Substitutions in a nanobody against a helix-turn-helix protein

The target is a helix-turn-helix domain-containing protein: MSTSTPASLPRPREAGDATRLLLTVEQAARRLSVGRTTMFKLIKSGDVDSVRIGHARRVPAEALTAYINRLARNAA

The starting nanobody, numbered sequentially rather than by an antibody scheme, is: EVQLLESGGGEVQPGGSLRLSCAASGFTLSSYSMHWYRQAPGKQREWVSTINSDGDTFYASSVKGRFTISRDNAKNTLYLQMSSLRAEDTAVYYCAKLEWDPAEEKLKVYWGQGTLVTVKP

Backbone model:
Amino acid sequence: MSTSTPASLPRPREAGDATRLLLTVEQAARRLSVGRTTMFKLIKSGDVDSVRIGHARRVPAEALTAYINRLARNAA
Amino acid sequence: EVQLLESGGGEVQPGGSLRLSCAASGFTLSSYSMHWYRQAPGKQREWVSTINSDGDTFYASSVKGRFTISRDNAKNTLYLQMSSLRAEDTAVYYCAKLEWDPAEEKLKVYWGQGTLVTVKP
Repeated sequence: MSTSTPASLPRPREAGDATRLLLTVEQAARRLSVGRTTMFKLIKSGDVDSVRIGHARRVPAEALTAYINRLARNAA
Repeated sequence: EVQLLESGGGEVQPGGSLRLSCAASGFTLSSYSMHWYRQAPGKQREWVSTINSDGDTFYASSVKGRFTISRDNAKNTLYLQMSSLRAEDTAVYYCAKLEWDPAEEKLKVYWGQGTLVTVKP
């Protein structure tokens, strides 16, 4: 993967790859039923991993899955 | 108190359909994002679908086009209509309510007991 592509490019390839779904902070917050400020708190604390793409912060979908599974194991 | 009661699971042939229900009590379902998760034997519990309070719907790529989340606000009930079922859809399905607890600074997850879906040849 030598370069990132701009958001406007068509999506030509996906045969069998494990393409990383990246969510905006707002999308991630909705999946956790929290507000934007709380989502940033979870990111800052390390409870939910994130990455930066240019000026934007993104949350990998698998980071939310991992967080939810930690909560499921701790719910007793 | 929050309670979530799933039903509608069972055995089905590949290509078949099932509708799961989740009766909610103790809160107004339409005021929150509601979720379906599933857990196949030996795997982590994975996200399947979400309907938010505005009615927007979201799906995992593995089920998009085959599953439909919906709700009936008068019955305070969440649904998952599953179609074109495949063996890999075999799992216990859970509905979930997630709520931030600001006093504890924790995300609280309420799970139902789950309903088993088995897709058999």

Every structure here, and every gain, loss or lack of change, is computed rather than measured.

The first design, L98Y/W100S, scores far below the starting sequence. Both positions lie in the binder's CDR3 loop, where L98 rests against the target's L32 and I68, and W100 covers its V34, T38 and L42. The variant cannot be placed reliably on the target. Tyrosine may crowd the leucine's site, and serine gives up a broad nonpolar ring, but their effects cannot be separated. The start remains the parent sequence, the best so far, on which the next design is built.

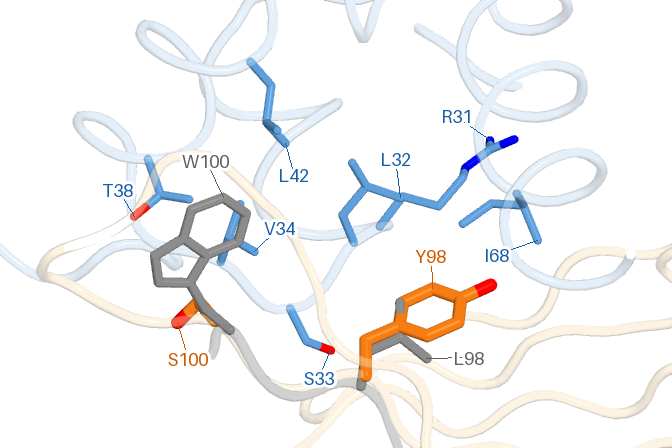
L98Y/W100S near target L32, V34, T38, L42 and I68, with old side chains gray, new ones orange and target residues blue. Here and below, any dashes link polar atoms that lie close in one sampled model; some don't hold up in repeat predictions, and the text doesn't count them.

E105Y/V109K, also in CDR3, is predicted to be very harmful. In the parent sequence, E105 forms a salt bridge with target K41, and V109 touches target L71. No dependable arrangement emerges for the variant. Tyrosine lacks the charge for that bridge, and lysine brings a charge next to a hydrophobic side chain, so either could contribute.

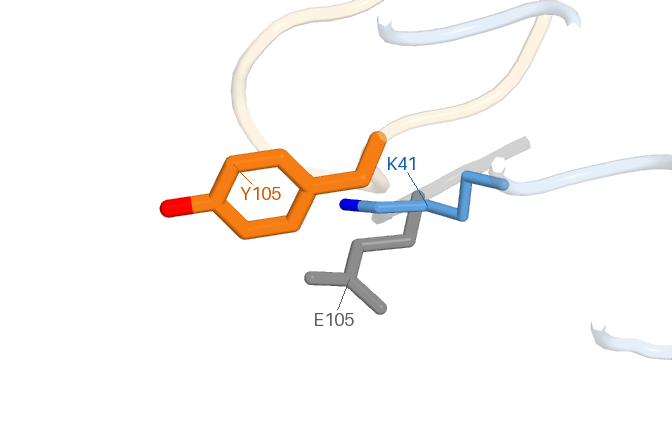
E105Y beside target K41, with the variant laid onto the earlier design's pose.

With L98Q/E105W, the modelled interaction gets much weaker, and the binder's position becomes uncertain. Glutamine puts a polar amide where leucine met target L32 and I68, while tryptophan removes the negative charge facing target K41. The pair probably sacrifices both hydrophobic contact and charge attraction.

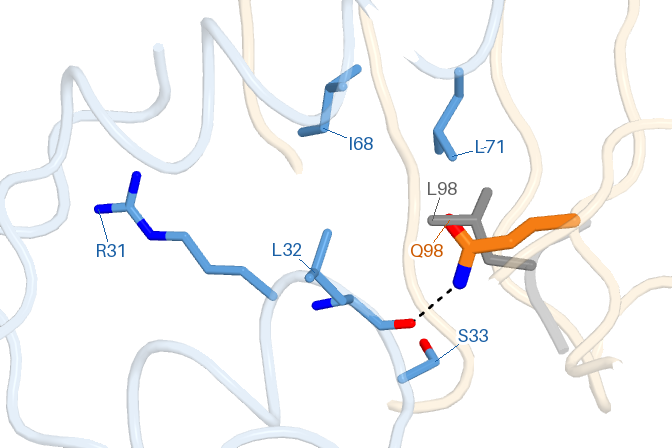
L98Q among target R31, L32, S33, I68 and L71.

N52D/E105D is computed to be favorable and becomes the parent sequence. In CDR2, N52 only grazes target R30, whereas D52 lies against it. A negative charge plausibly suits this arginine, although no salt bridge appears. In CDR3, D105 keeps the bridge to target K41 with a side chain one carbon shorter. Either substitution, or both, may supply the gain.

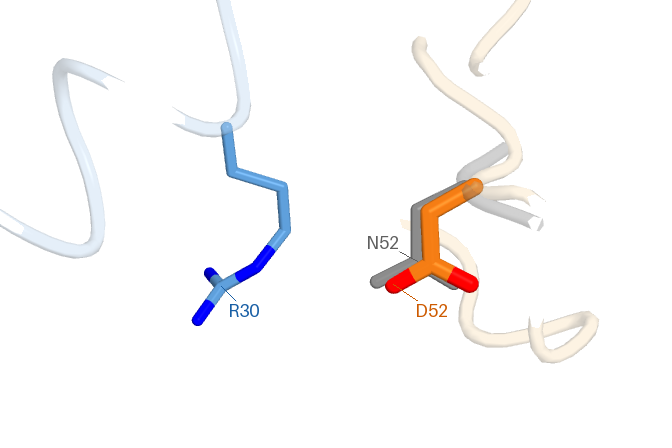
N52D next to target R30.

F58E/V109A scores about level with the parent sequence and is not kept. In CDR2, F58 lays its ring against target R30, and E58 replaces that contact with a salt bridge. A109 still reaches target L71 despite being smaller than valine. Each exchange may be roughly even, or their effects may cancel.

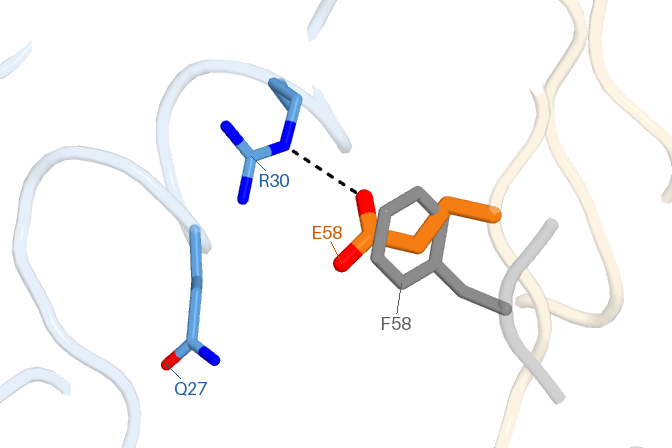
F58E with target Q27 and R30.

The W100K/L107D design is much less likely to bind, by the model, which finds no convincing placement for it. Binder L107, in CDR3, normally sits against the target's L32, Y67 and L71, while W100 covers V34, T38 and L42. Burying charges on these largely nonpolar surfaces would mean stripping away their water with little in return, a likely reason for the loss.

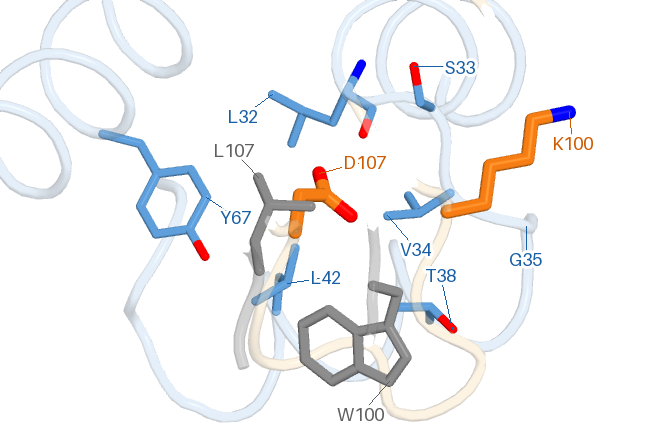
W100K/L107D laid onto the earlier design's pose, near target L32, V34, T38, L42 and Y67.

W47D/D52S scores below the parent sequence. Framework residue W47 leans on target R31, and D47 forms a salt bridge there instead, while S52 loses steady contact with target R30. Elsewhere, binder S33 now touches target R31, and binder Q44 hydrogen-bonds to target R73. These additions apparently do not repay the loss of the large ring, the aspartate at 52, or both. A new salt bridge does not guarantee a better design.

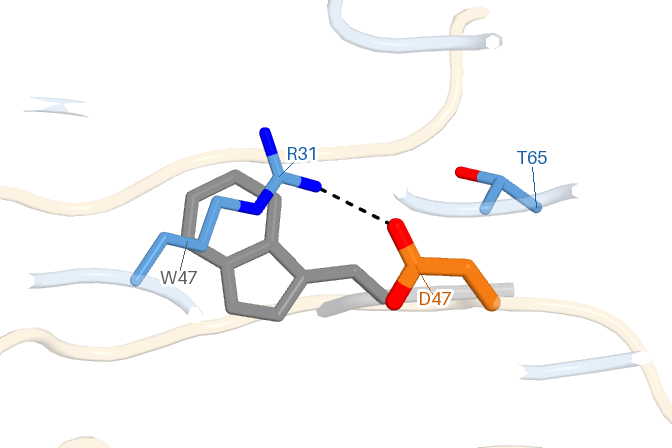
W47D with target R31 and T65.

D105F/L107K is computed to be strongly unfavorable, leaving no trustworthy model of the complex. Phenylalanine cannot keep the salt bridge to target K41, and lysine places a charge where leucine met target L32, Y67 and L71. Charges of both signs at 107 have now accompanied large losses, which suggests a need for a nonpolar residue, though neither was tried alone.

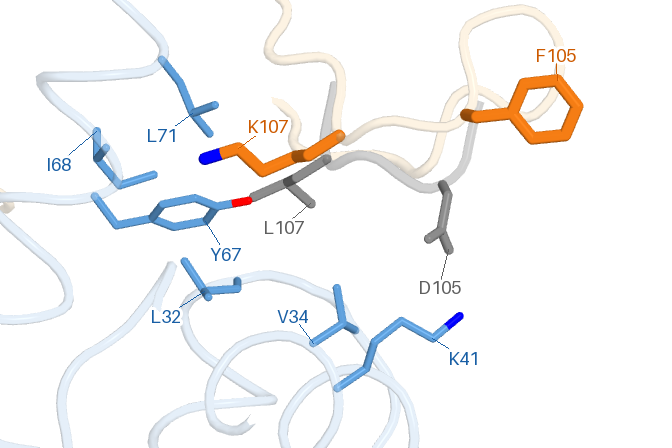
D105F/L107K laid onto the earlier design's pose, near target L32, K41, Y67 and L71.

For W47L/V109Y, the modelled interaction gets weaker. L47 leaves target R31, touching I68 and making a backbone hydrogen bond with N69 instead. Y109 contacts target L71, A72 and A75 and hydrogen-bonds to the backbone of I68. Binder S33 and Q44 again pick up target R31 and R73, respectively, but binder L98 loses target L32. Such scattered changes suggest that the nanobody shifts into a less suitable position.

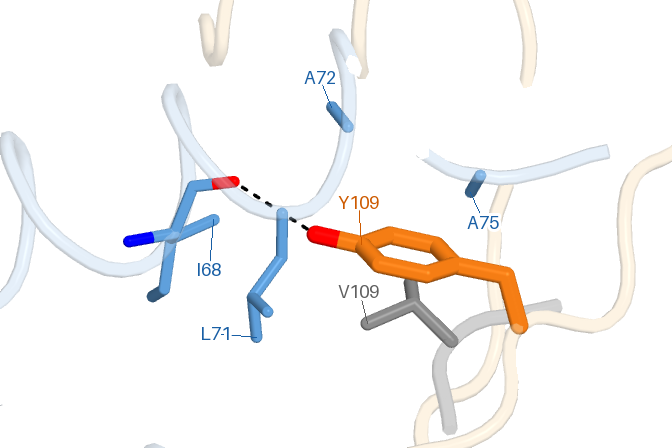
V109Y beside target I68, L71, A72 and A75.

L98N/D105N is predicted to be harmful. N98 retains the leucine's contact with target L32, but offers it a polar group. N105 has nearly the shape of aspartate without the charge, and the salt bridge to target K41 fades to a glancing contact. The loss may reflect poorer chemical matching at either site.

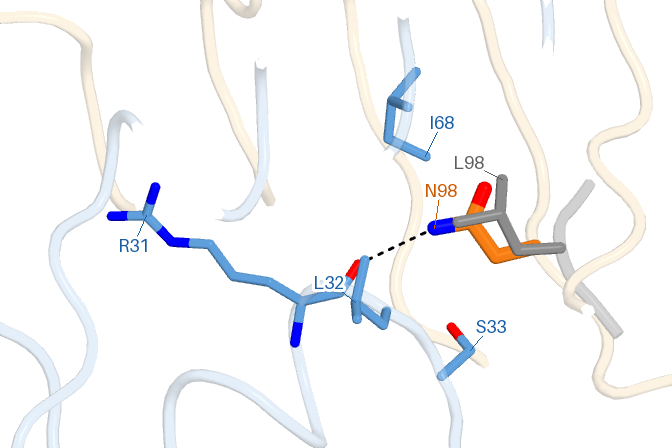
L98N among target R31, L32, S33 and I68.

D101F/V109A scores above the parent sequence, and both substitutions are carried forward. CDR3 position 101 has no lasting target contact as either residue, and A109 keeps the contact with target L71. Binder Y37 gains a hydrogen bond to the backbone of target R31, while W100 loses target V34. The contacts do not readily explain the gain. An effect on the loop's shape is possible, and V109A cannot take the credit alone, having earlier been part of a neutral pair.

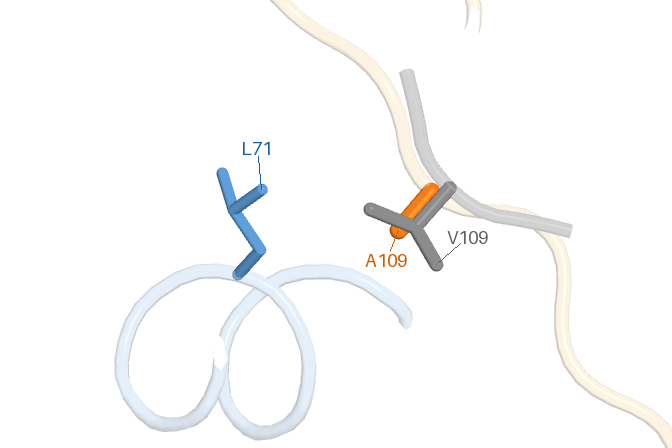
V109A next to target L71.

By the model, W100Q/L107W makes binding far less likely. In the current parent sequence, W100 lies across target T38, K41 and L42, and L107 fits against L32, Y67 and L71. The variant has no well-defined placement. Glutamine offers less nonpolar surface, and tryptophan may be too bulky at 107, so having a tryptophan elsewhere in the loop appears to be no replacement.

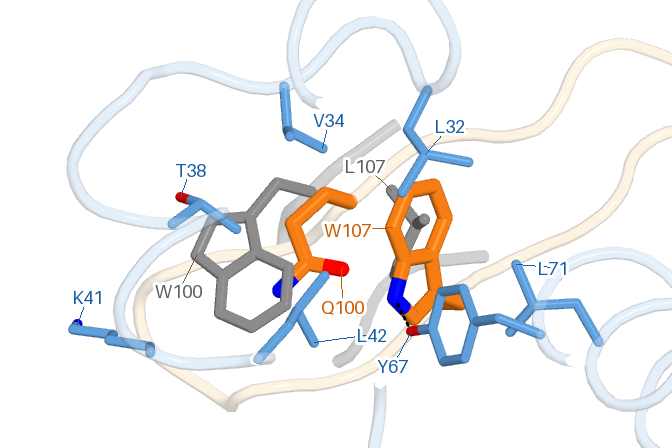
W100Q/L107W with target L32, T38, K41, L42, Y67 and L71.

L98V/W100N scores far below the parent sequence, and its contacts cannot be assigned with confidence. Valine stays hydrophobic but has less reach toward target L32. Asparagine is small and polar, and probably cannot cover target T38, K41 and L42 as tryptophan does.

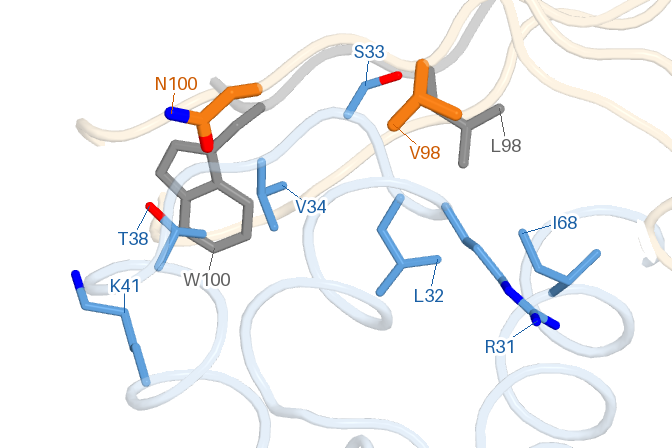
L98V/W100N laid onto the earlier design's pose, near target L32, T38, K41 and I68.

T28S/F58E is predicted to be helpful and gives the new parent sequence. Position 28, in CDR1, makes no stable contact before or after. E58 again trades a ring contact for a salt bridge with target R30. Binder L98 regains target I68, and Y37 loses its hydrogen bond to target R31. The bridge is an appealing explanation, but F58E was also in the earlier neutral pair, so T28S or the changed background may matter.

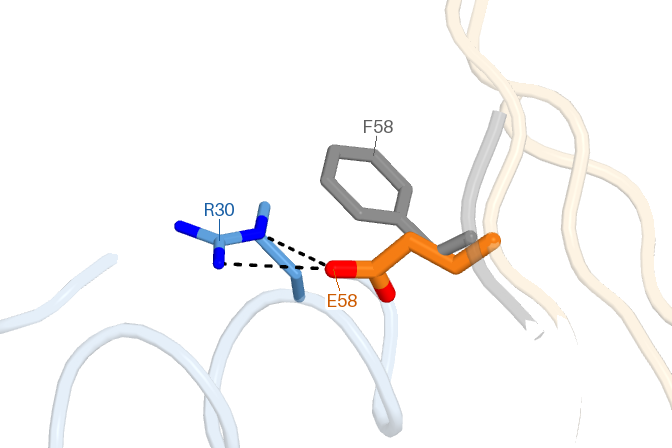
F58E facing target R30.

The modelled interaction gets much weaker with L98I/W100R. I98 keeps target L32 but loses I68. R100 touches and hydrogen-bonds to target T38, yet gives up L42 and brings its positive charge close to K41. Binder Y37 recovers its bond to the target R31 backbone and L107 reaches target V34, without rescuing the design. Charge repulsion and poorer hydrophobic fit are both plausible causes.

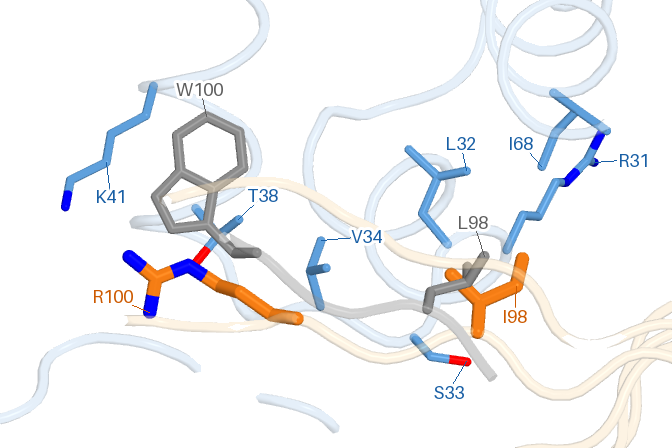
L98I/W100R near target L32, T38, K41 and I68.

D105E/A109V, which restores two starting residues, is predicted to be harmless but no improvement, so the parent sequence stays. E105 only brushes target K41, where D105 made a salt bridge. V109 touches target L71 as alanine did, and binder L98 loses target I68. These reduced contacts do not explain the even result, but both positions seem to tolerate conservative exchanges.

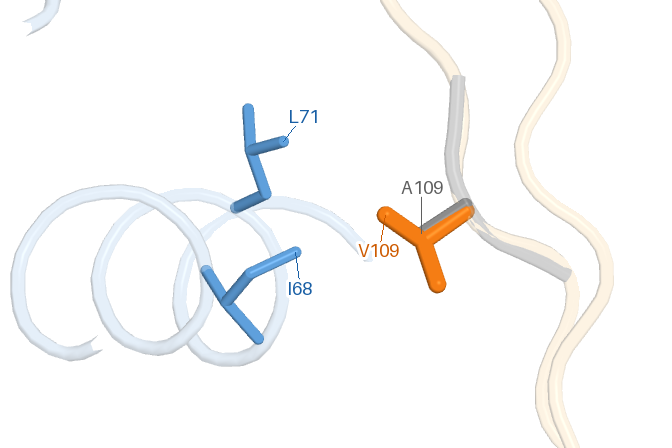
A109V near target I68 and L71, with the old binder laid onto the new pose.

W47D/A109W is computed to be highly unfavorable, with no reliable bound arrangement. Aspartate removes the ring that lay against target R31, and tryptophan puts a very large side chain where alanine suffices to reach target L71. Lost contact and crowding could each contribute.

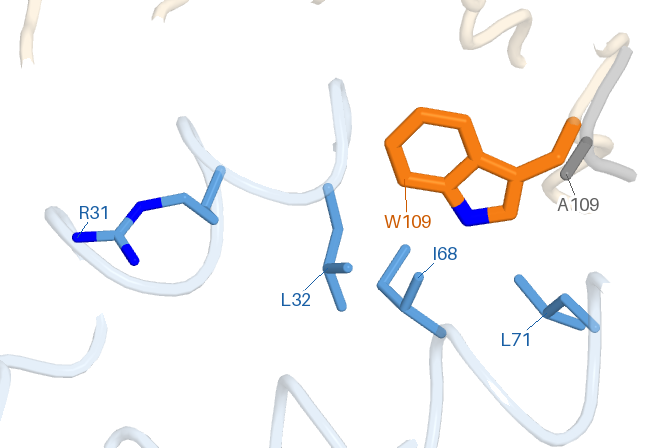
A109W laid onto the earlier design's pose, near target R31, L32, I68 and L71.

The best design overall carries T28S/N52D/F58E/D101F/E105D/V109A. It scores far above the start, and its interface is predicted with confidence. Its sequence is: EVQLLESGGGEVQPGGSLRLSCAASGFSLSSYSMHWYRQAPGKQREWVSTIDSDGDTEYASSVKGRFTISRDNAKNTLYLQMSSLRAEDTAVYYCAKLEWFPAEDKLKAYWGQGTLVTVKP

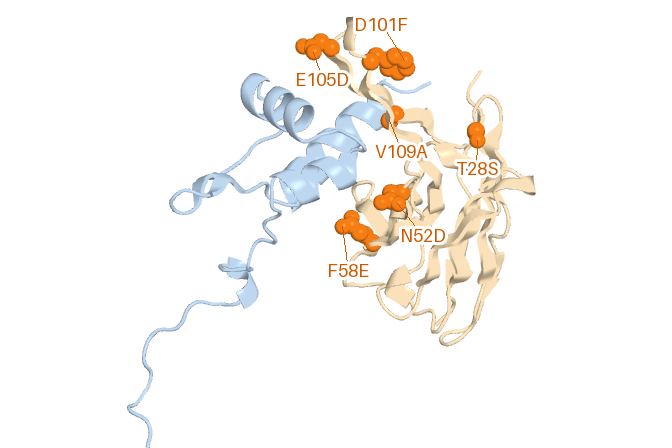
The whole final complex, with the target pale blue, the binder pale orange and side chains that differ from the start as orange spheres.

The predictions favor a binder that covers the target's nonpolar surface with three CDR3 residues: L98 against L32 and I68, W100 across T38, K41 and L42, and L107 against L32, Y67 and L71. Every design replacing any of these scores lower, although substitutions always came in pairs. The framework extends this contact, with Y37 on target I68, W111 on I68 and A72, and W47 on R31, and designs replacing W47 also lose ground. Binder H35 hydrogen-bonds to target S33, while binder Q44 and R45 meet target N69, though none of these was varied.

Around this core, the predictions favor acidic residues facing the target's positive charges, at binder positions 52 and 58 near R30 and at 105 near K41. Position 109 does best with a small nonpolar residue, alanine or valine, against target L71. They argue against polar or charged replacements in the hydrophobic core, bulky residues at 109, removing the negative charge at 105, and trading W47 for a salt bridge.